The target was an Hsp20/alpha crystallin family protein from a Calditrichota bacterium: MTDPKHHSLKPATSTSLQLISPVRADLLPRPRYYLVPEVEIIATAQEILLIIDMPGVPDEWLDVVLDRDQLTVEGIVRMPAEIAANERHFFAFRRQFRIEESIDRRKVSGSFRDGELRIHLPRQDGAKPVKIRIK

The starting binder was an antibody Fv: VH: DVQLKQSGPGLVQPSQSLSITCTVSGFSLTNQKIHWVRQSPGKGLEWLGVIRWDGKTKYNAAFISRLTISKDNSKSQVFFKMNSLQANDTGIYYCGRILILSKNSYWGQGTSVTVSS VL: DIQMTQTTSSLSASLGDRVTISCRASQDDVPILNWYQQKPDGTVKLLIYYTGLLGSGVPSRFSGSGSGTDYSLTISNLEQEDIATYFCQQLFSLPFTFGGGTKLEIK

This is the structural model for those sequences.
Amino acid sequence: MTDPKHHSLKPATSTSLQLISPVRADLLPRPRYYLVPEVEIIATAQEILLIIDMPGVPDEWLDVVLDRDQLTVEGIVRMPAEIAANERHFFAFRRQFRIEESIDRRKVSGSFRDGELRIHLPRQDGAKPVKIRIK
Amino acid sequence: DVQLKQSGPGLVQPSQSLSITCTVSGFSLTNQKIHWVRQSPGKGLEWLGVIRWDGKTKYNAAFISRLTISKDNSKSQVFFKMNSLQANDTGIYYCGRILILSKNSYWGQGTSVTVSS
Amino acid sequence: DIQMTQTTSSLSASLGDRVTISCRASQDDVPILNWYQQKPDGTVKLLIYYTGLLGSGVPSRFSGSGSGTDYSLTISNLEQEDIATYFCQQLFSLPFTFGGGTKLEIK
Repeated sequence: MTDPKHHSLKPATSTSLQLISPVRADLLPRPRYYLVPEVEIIATAQEILLIIDMPGVPDEWLDVVLDRDQLTVEGIVRMPAEIAANERHFFAFRRQFRIEESIDRRKVSGSFRDGELRIHLPRQDGAKPVKIRIK
Repeated sequence: DVQLKQSGPGLVQPSQSLSITCTVSGFSLTNQKIHWVRQSPGKGLEWLGVIRWDGKTKYNAAFISRLTISKDNSKSQVFFKMNSLQANDTGIYYCGRILILSKNSYWGQGTSVTVSS
Repeated sequence: DIQMTQTTSSLSASLGDRVTISCRASQDDVPILNWYQQKPDGTVKLLIYYTGLLGSGVPSRFSGSGSGTDYSLTISNLEQEDIATYFCQQLFSLPFTFGGGTKLEIK
């Protein structure tokens, strides 16, 4: 019994902010920076699970949108004082995913707690792997 | 194509309950927030509350004692119920997908509600 | 609660004019702020989100700006279809309050 059923339970979450995809400063009044959040993807026969790290995003500043086959996740954070010289800075986590046709979009679900977003993307019943039987 | 279509009675007697159904299409309620807003002659636009994609609700404190927002994900419907209506509750009630950092916010057509004696 | 104040309740302007509609917040730095257009038939459309970003399908003659407590919507080259009531909404903290609205008429 040495087969753990899960991938990493502790995403590689940094407590410091990383600037990966900066928005040009001349795009005010947008959030000053856009960051690509760290994502863990766990695929099983029944679903794809996305675990998305957005530390510091409050519930009120999180949007999750699935329009047709495009899933967009956006969360706004106030820049911590120890990272920014001015308290007026905000940044946004933003990540987009293209959702495969094998996913049942009506059964997408998830939860958000303490900066961790979990999105469950169940596969359609006909998309399950077929087991081959040997006499 | 995102759409929010509202139904419900237009005329309500005082002290009775108001029920409005917001039927959505073009997206799944399991991954969206739906807000409720009203417009009245005396107070203009008022935010009433929101139901999140995870089912959690937040209400304007002025309405929390008489307002319930719920949903049925399988029917793509959000339900708005407000009790103990008075004349100053007369107005237009809207549901809406209101997003903070997206160009794709949409409102329902509104439900005109008159509270008369 | 954050109060949003639109001191101008109605405004008349001529076709082709540039107009600016103001919205003032009761506290500093509320950049999560939307602008909406409400047509006379009650239809509501997003114009501007996050202070200055254009909503879907919104003509570029609409623009938004602001910082601190002062935010504005600017409409350049007014057209007949711009007859509407315009209001701001802050989505920074609960409850997500609205301005009182500014009714625009073409004279």

Residues are numbered sequentially along each chain, not by an antibody scheme. All structures and binding outcomes here were computed predictions, not measurements.

The site centred on target residues Asp59 to Asp67, a stretch mixing acidic and hydrophobic side chains. Heavy-chain Lys33, Arg52 and Arg97 formed salt bridges along it, while heavy-chain Trp53 lay against target Val64, Gly110 and Leu117. Heavy-chain Ile100 and light-chain Ile32 shared target Trp61 and Ile76, and light-chain CDR-L2 met the target's Pro29 to Pro31 loop.

The first candidate changed heavy-chain Leu99 and Leu101 to Arg, light-chain Ile32 to Asp and light-chain Leu94 to Trp. With these mutations, predicted binding weakened sharply. The old side chains had touched target Val65, Ile76, Trp61 and Glu60, among others, and the candidate could not be placed reliably. Three new charges on largely hydrophobic surface were a plausible cause, though no mutation was tested alone.

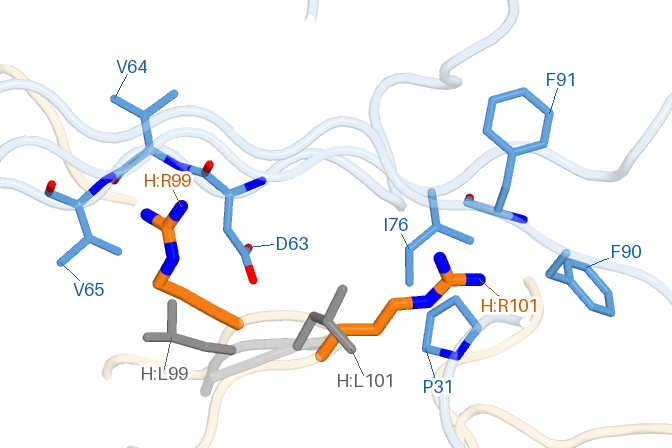
Heavy-chain Leu99 and Leu101 to Arg, overlaid on the earlier pose near target Pro31, Asp63, Val65 and Ile76, with old side chains gray, new ones orange and target residues blue. The close-ups each come from a single predicted structure, whose polar contacts are dashed; the text counts only contacts that most of the models share.

Predicted affinity following light-chain Tyr50 to Val turned out far lower. The tyrosine had spanned target Pro29, Arg30, Pro31 and Ile76, and no dependable binding mode emerged without it. A short, branched valine probably could not bridge loop and strand as the ring had.

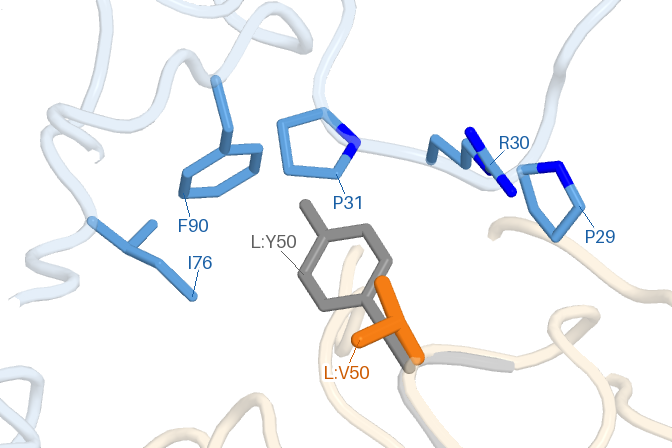
Light-chain Tyr50 to Val, overlaid on the earlier pose beside target Pro29, Arg30, Pro31 and Ile76.

Changing heavy-chain Arg52 to Lys and light-chain Leu53 to Asn made the Fv bind better in the prediction. Lysine kept the salt bridge to target Asp59. Asparagine stayed against target Arg30 and added a hydrogen bond to its backbone, which a leucine side chain cannot make. That bond may have outweighed a lost contact between light-chain Thr51 and target Pro29, although either mutation could have contributed. This candidate became the incumbent, the best design so far and the base for further mutations.

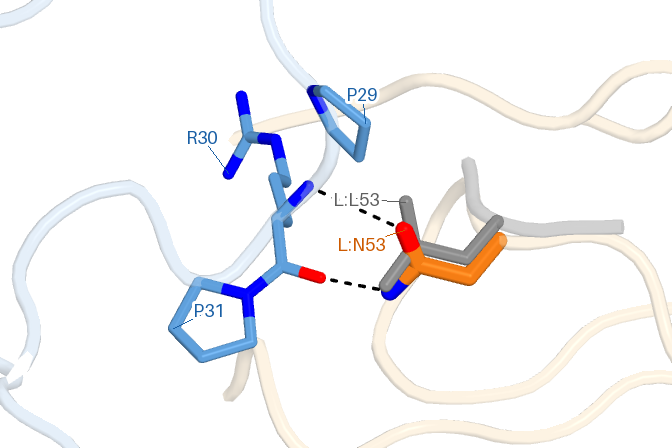
Light-chain Leu53 to Asn beside target Pro29, Arg30 and Pro31.

Given heavy-chain Ser28 to Leu, modelled binding rose. This CDR-H1 serine had hydrogen-bonded to the backbone of target Arg105; leucine instead rested against Arg105 and Arg106, whose long side chains offer nonpolar surface despite their charged tips. Heavy-chain Thr30 and Gln32 gained hydrogen bonds to the target backbone while heavy-chain Lys33 lost one, suggesting that the loop had resettled. The mutation was carried forward.

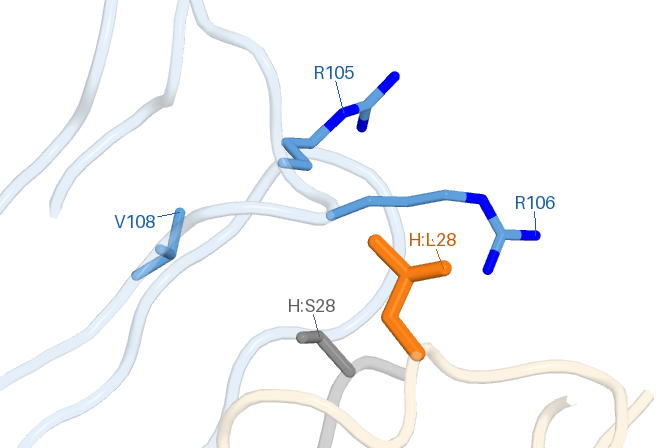
Heavy-chain Ser28 to Leu near target Arg105, Arg106 and Val108.

The next candidate combined light-chain Asn53 to Leu with light-chain Leu94 to Phe. The predicted verdict was a badly impaired binder. Phenylalanine touched target Glu60 as leucine had, but position 53 lost its hydrogen bond to target Arg30 and its contacts with target Leu28 and Pro29. This fitted a useful role for asparagine, without excluding a cost from the bulkier phenylalanine.

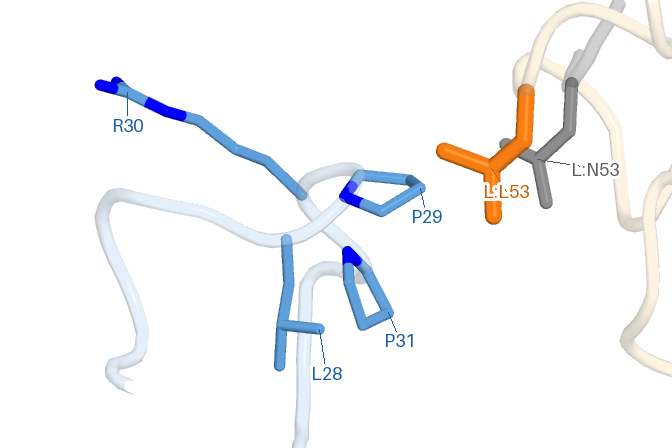
Light-chain Asn53 to Leu along the target's Leu28 to Pro31 segment.

With light-chain Gly52 to Ala and light-chain Phe92 to Met, computed binding held about steady. Position 52 only grazed the target in either form. Methionine preserved the CDR-L3 contacts with target Trp61 and Phe90 and the backbone hydrogen bond to Trp61, so a flexible hydrophobic chain seemed able to stand in for the ring. The incumbent stayed.

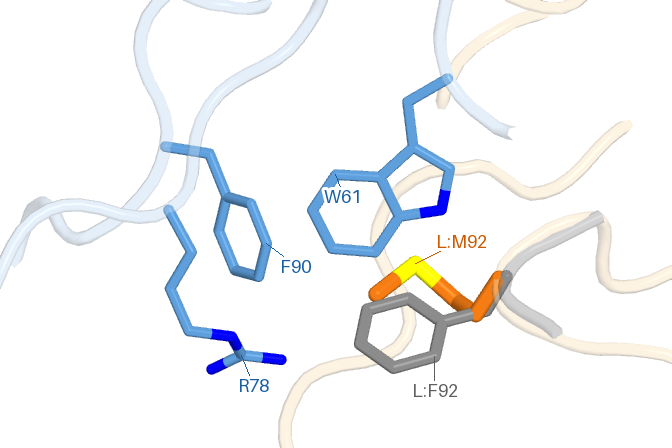
Light-chain Phe92 to Met among target Trp61, Arg78 and Phe90.

Expected affinity after heavy-chain Ile100 to Pro came out much lower. This CDR-H3 isoleucine had contacted target Trp61, Asp63 and Ile76, with its backbone hydrogen-bonded to Asp63. The candidate had no trustworthy placement. Proline lacks a backbone NH and restricts loop shape, so it may have removed a bond that this particular sequence could not replace.

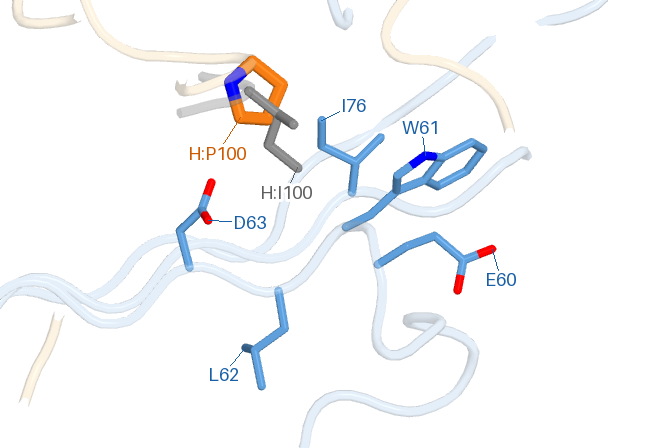
Heavy-chain Ile100 to Pro near target Trp61, Asp63 and Ile76.

Mutating heavy-chain Asn31 to Leu made no appreciable difference to predicted binding. Leucine kept the contact with target Val108 and also reached target Val64 and Leu66. Nearby, however, some hydrogen bonds to the target backbone broke as others formed, so gains and losses may have cancelled. The mutation was not kept.

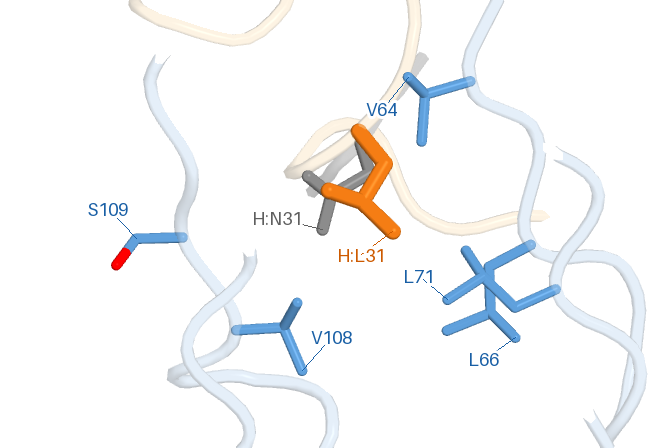
Heavy-chain Asn31 to Leu facing target Val64, Leu66 and Val108.

Given heavy-chain Asn31 to Asp and Arg97 to Tyr, plus light-chain Ile32 to Trp and Tyr50 to Pro, modelled binding dropped steeply. No reliable complex emerged. Tyrosine could not reproduce the arginine's salt bridge to target Asp67, and proline removed the ring that had covered target Pro31 and Ile76. A charge beside target Val108 or extra bulk at target Trp61 might also have hurt.

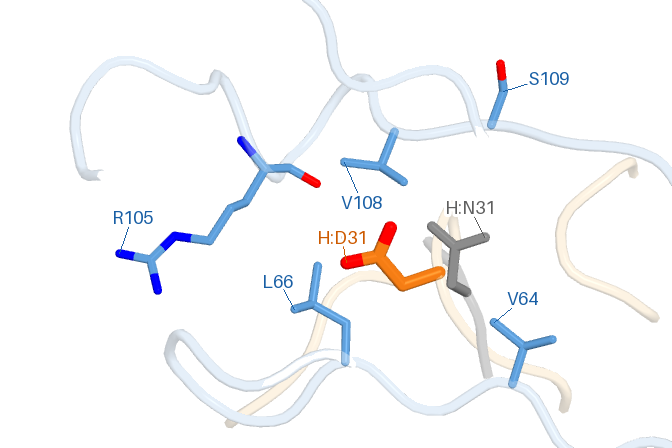
Heavy-chain Asn31 to Asp, overlaid on the earlier pose near target Val64, Leu66 and Val108.

Another candidate carried heavy-chain Arg97 to Tyr and Ile100 to Pro, with light-chain Tyr49 to Lys and Phe96 to Tyr. The computed verdict was a severely impaired binder, with no credible placement. The heavy-chain mutations threatened the bonds to target Asp67 and Asp63 together. In the light chain, Phe96 had rested on target Glu60, and framework Tyr49 had merely brushed target Leu28. The four effects could not be separated.

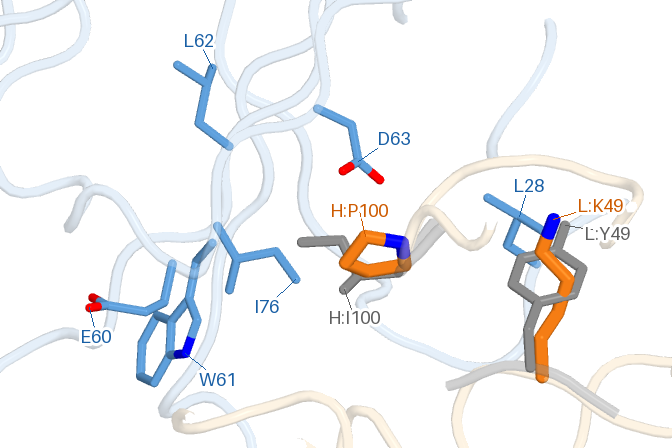
Heavy-chain Ile100 to Pro and light-chain Tyr49 to Lys, overlaid on the earlier pose near target Leu28, Trp61, Asp63 and Ile76.

With heavy-chain Trp53 to Phe and light-chain Tyr50 to Leu, predicted binding weakened greatly. Phenylalanine still occupied the tryptophan's patch around target Leu62, Val64 and Leu117. Leucine retained only target Pro31, giving up Arg30 and Ile76. That echoed the earlier valine result at light-chain position 50, although the smaller heavy-chain ring may have shared the blame.

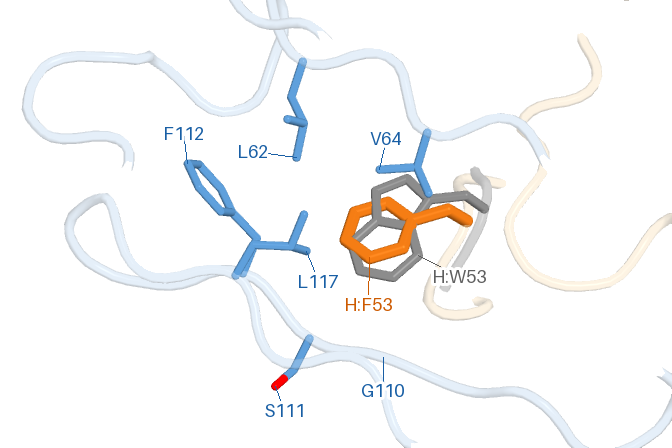
Heavy-chain Trp53 to Phe against target Leu62, Val64, Phe112 and Leu117.

Computed affinity following heavy-chain Asp54 to Thr turned out lower. Both side chains sat at the fringe near target Gly110, so their own contacts explained little. Neighbouring heavy-chain Trp53 lost contact with target Leu62 and Ser111, hinting that the aspartate helped position CDR-H2.

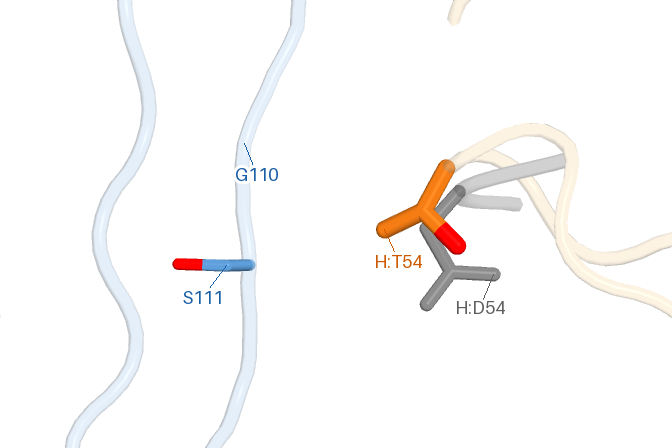
Heavy-chain Asp54 to Thr beside target Gly110 and Ser111.

Together, heavy-chain Gln32 to Asn, Ile100 to Leu and Leu101 to Gln, and light-chain Tyr49 to Asp, made the Fv bind far worse in the prediction. In the heavy chain, the shorter Asn32 lost the contact with target Val65 and the bond to the backbone of target Leu66, while Gln101 lost target Pro31 and Leu100 kept the isoleucine's contacts. Light-chain Asp49 made no lasting contact. Reduced reach and lost hydrophobic packing were plausible contributors.

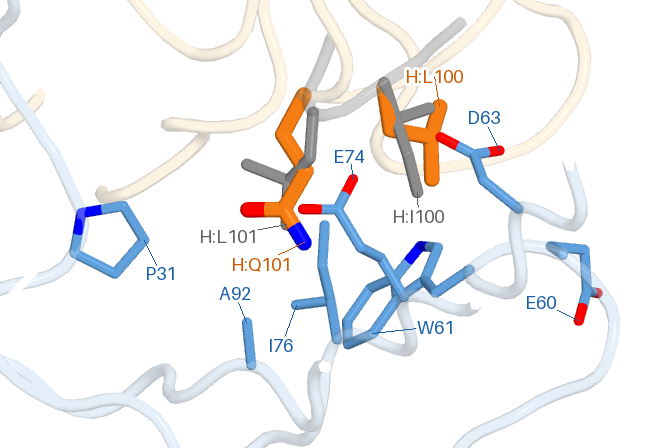
Heavy-chain Ile100 to Leu and Leu101 to Gln near target Pro31, Trp61, Asp63, Glu74 and Ile76.

Given heavy-chain Asn31 to Ile and Ile100 to Pro, with light-chain Pro31 to Glu and Phe92 to Tyr, predicted binding rose. Heavy-chain Ile31 extended from target Val108 to Val64 and Ser109, and adjacent Thr30 moved its hydrogen bond from the backbone of target Arg106 to that of Val108. Light-chain Glu31 gained a salt bridge to target Arg30 while still touching Phe90, and light-chain Tyr92 added contact with target Arg78.

Heavy-chain Pro100, so damaging alone, kept the isoleucine's packing but lost its hydrogen bond to target Asp63. Here the backbone of heavy-chain Leu101 bonded to Asp63, which may have helped make proline tolerable. All four mutations entered the new incumbent, with none earning individual credit.

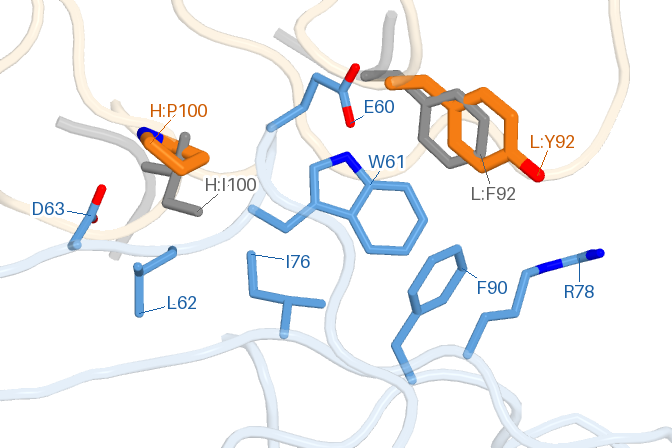
Heavy-chain Ile100 to Pro and light-chain Phe92 to Tyr around target Trp61, Asp63, Ile76, Arg78 and Phe90.

The next candidate changed both heavy-chain Pro100 and light-chain Glu31 to Trp. The predicted verdict was an impaired binder. Heavy-chain Trp100 restored a backbone hydrogen bond to target Asp63, but light-chain Trp31 kept only target Phe90 and forfeited the salt bridge to Arg30. Bridges from heavy-chain Lys33 to target Asp59 and light-chain Asp29 to target Arg78 also disappeared. Aromatic bulk apparently did not repay the lost charge pairs.

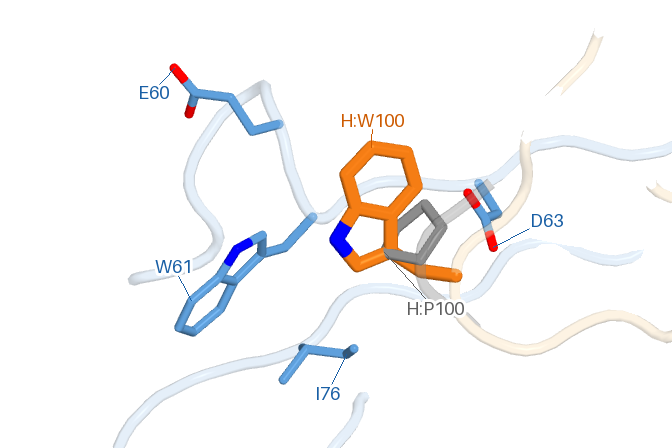
Heavy-chain Pro100 to Trp beside target Glu60, Trp61, Asp63 and Ile76.

With heavy-chain Thr30 to Val and light-chain Phe96 to Val, modelled binding weakened drastically, and the Fv could not be placed with confidence. Valine resembles threonine in shape but lacks the hydroxyl that had bonded to the backbone of target Val108. It is also much smaller than the phenylalanine that had lain on target Glu60. Either loss could have mattered.

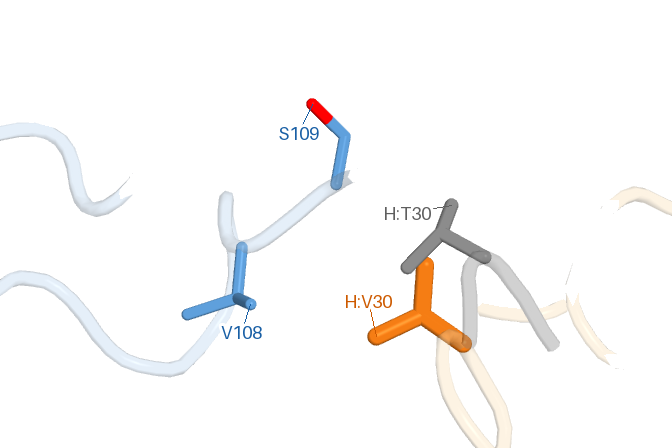
Heavy-chain Thr30 to Val, overlaid on the earlier pose by target Val108 and Ser109.

Predicted affinity following heavy-chain Gln32 to Arg turned out far lower. Glutamine had hydrogen-bonded to the backbone of target Val64, whereas arginine touched target Val65 and formed a salt bridge with Asp63. Meanwhile heavy-chain Pro100 and Leu101 both lost their hold on that aspartate. The new salt bridge seemed to have displaced more valuable CDR-H3 contacts.

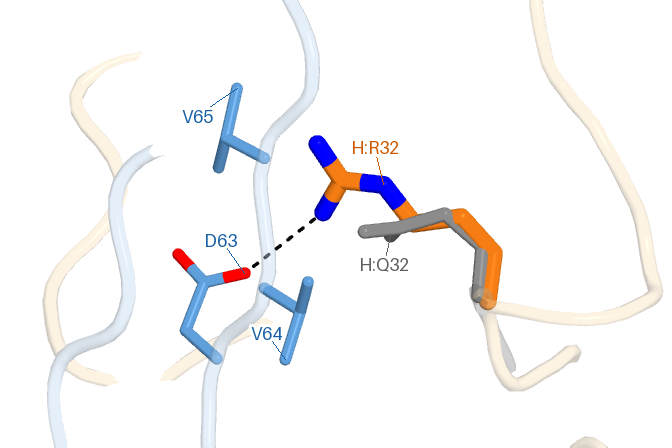
Heavy-chain Gln32 to Arg beside target Asp63, Val64 and Val65.

The best design overall carried heavy-chain Ser28 to Leu, Asn31 to Ile, Arg52 to Lys and Ile100 to Pro, and light-chain Pro31 to Glu, Leu53 to Asn and Phe92 to Tyr. Its interface was modelled with confidence, and it was predicted to bind far better than the starting Fv: VH: DVQLKQSGPGLVQPSQSLSITCTVSGFLLTIQKIHWVRQSPGKGLEWLGVIKWDGKTKYNAAFISRLTISKDNSKSQVFFKMNSLQANDTGIYYCGRILPLSKNSYWGQGTSVTVSS VL: DIQMTQTTSSLSASLGDRVTISCRASQDDVEILNWYQQKPDGTVKLLIYYTGNLGSGVPSRFSGSGSGTDYSLTISNLEQEDIATYFCQQLYSLPFTFGGGTKLEIK

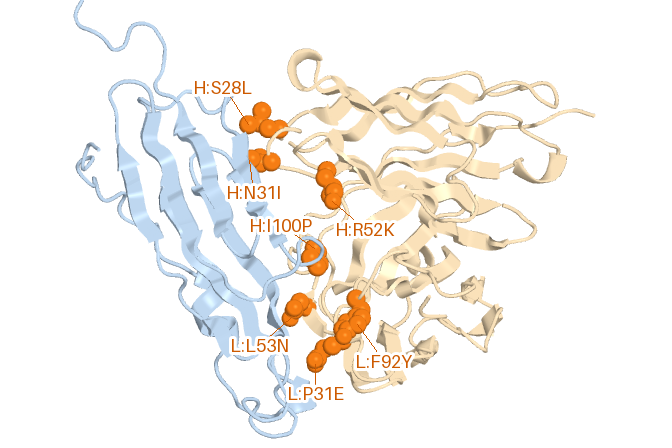
The final complex, with the target pale blue, the binder pale orange and side chains that differ from the start as orange spheres.

The predictions favored a hydrophobic centre. Heavy-chain Trp53 covered target Leu62, Val64 and Leu117, while heavy-chain positions 100 and 101 and light-chain Ile32 gathered around target Trp61 and Ile76. Light-chain position 50 did best with its tyrosine ring, and light-chain position 92 accepted several large side chains against target Trp61 and Phe90.

Around that centre, they favored aliphatic residues at heavy-chain positions 28 and, in combination, 31. They also favored side chains that hydrogen-bond to the target backbone, at heavy-chain Thr30 and Gln32 and light-chain Asn53, and acids at light-chain positions 29 and 31 facing target Arg78 and Arg30. They argued against charging the hydrophobic centre, shrinking light-chain Tyr50, changing heavy-chain Asp54 to Thr or competing with CDR-H3 for target Asp63. Proline at heavy-chain position 100 was acceptable only alongside the mutations that accompanied it into the best design.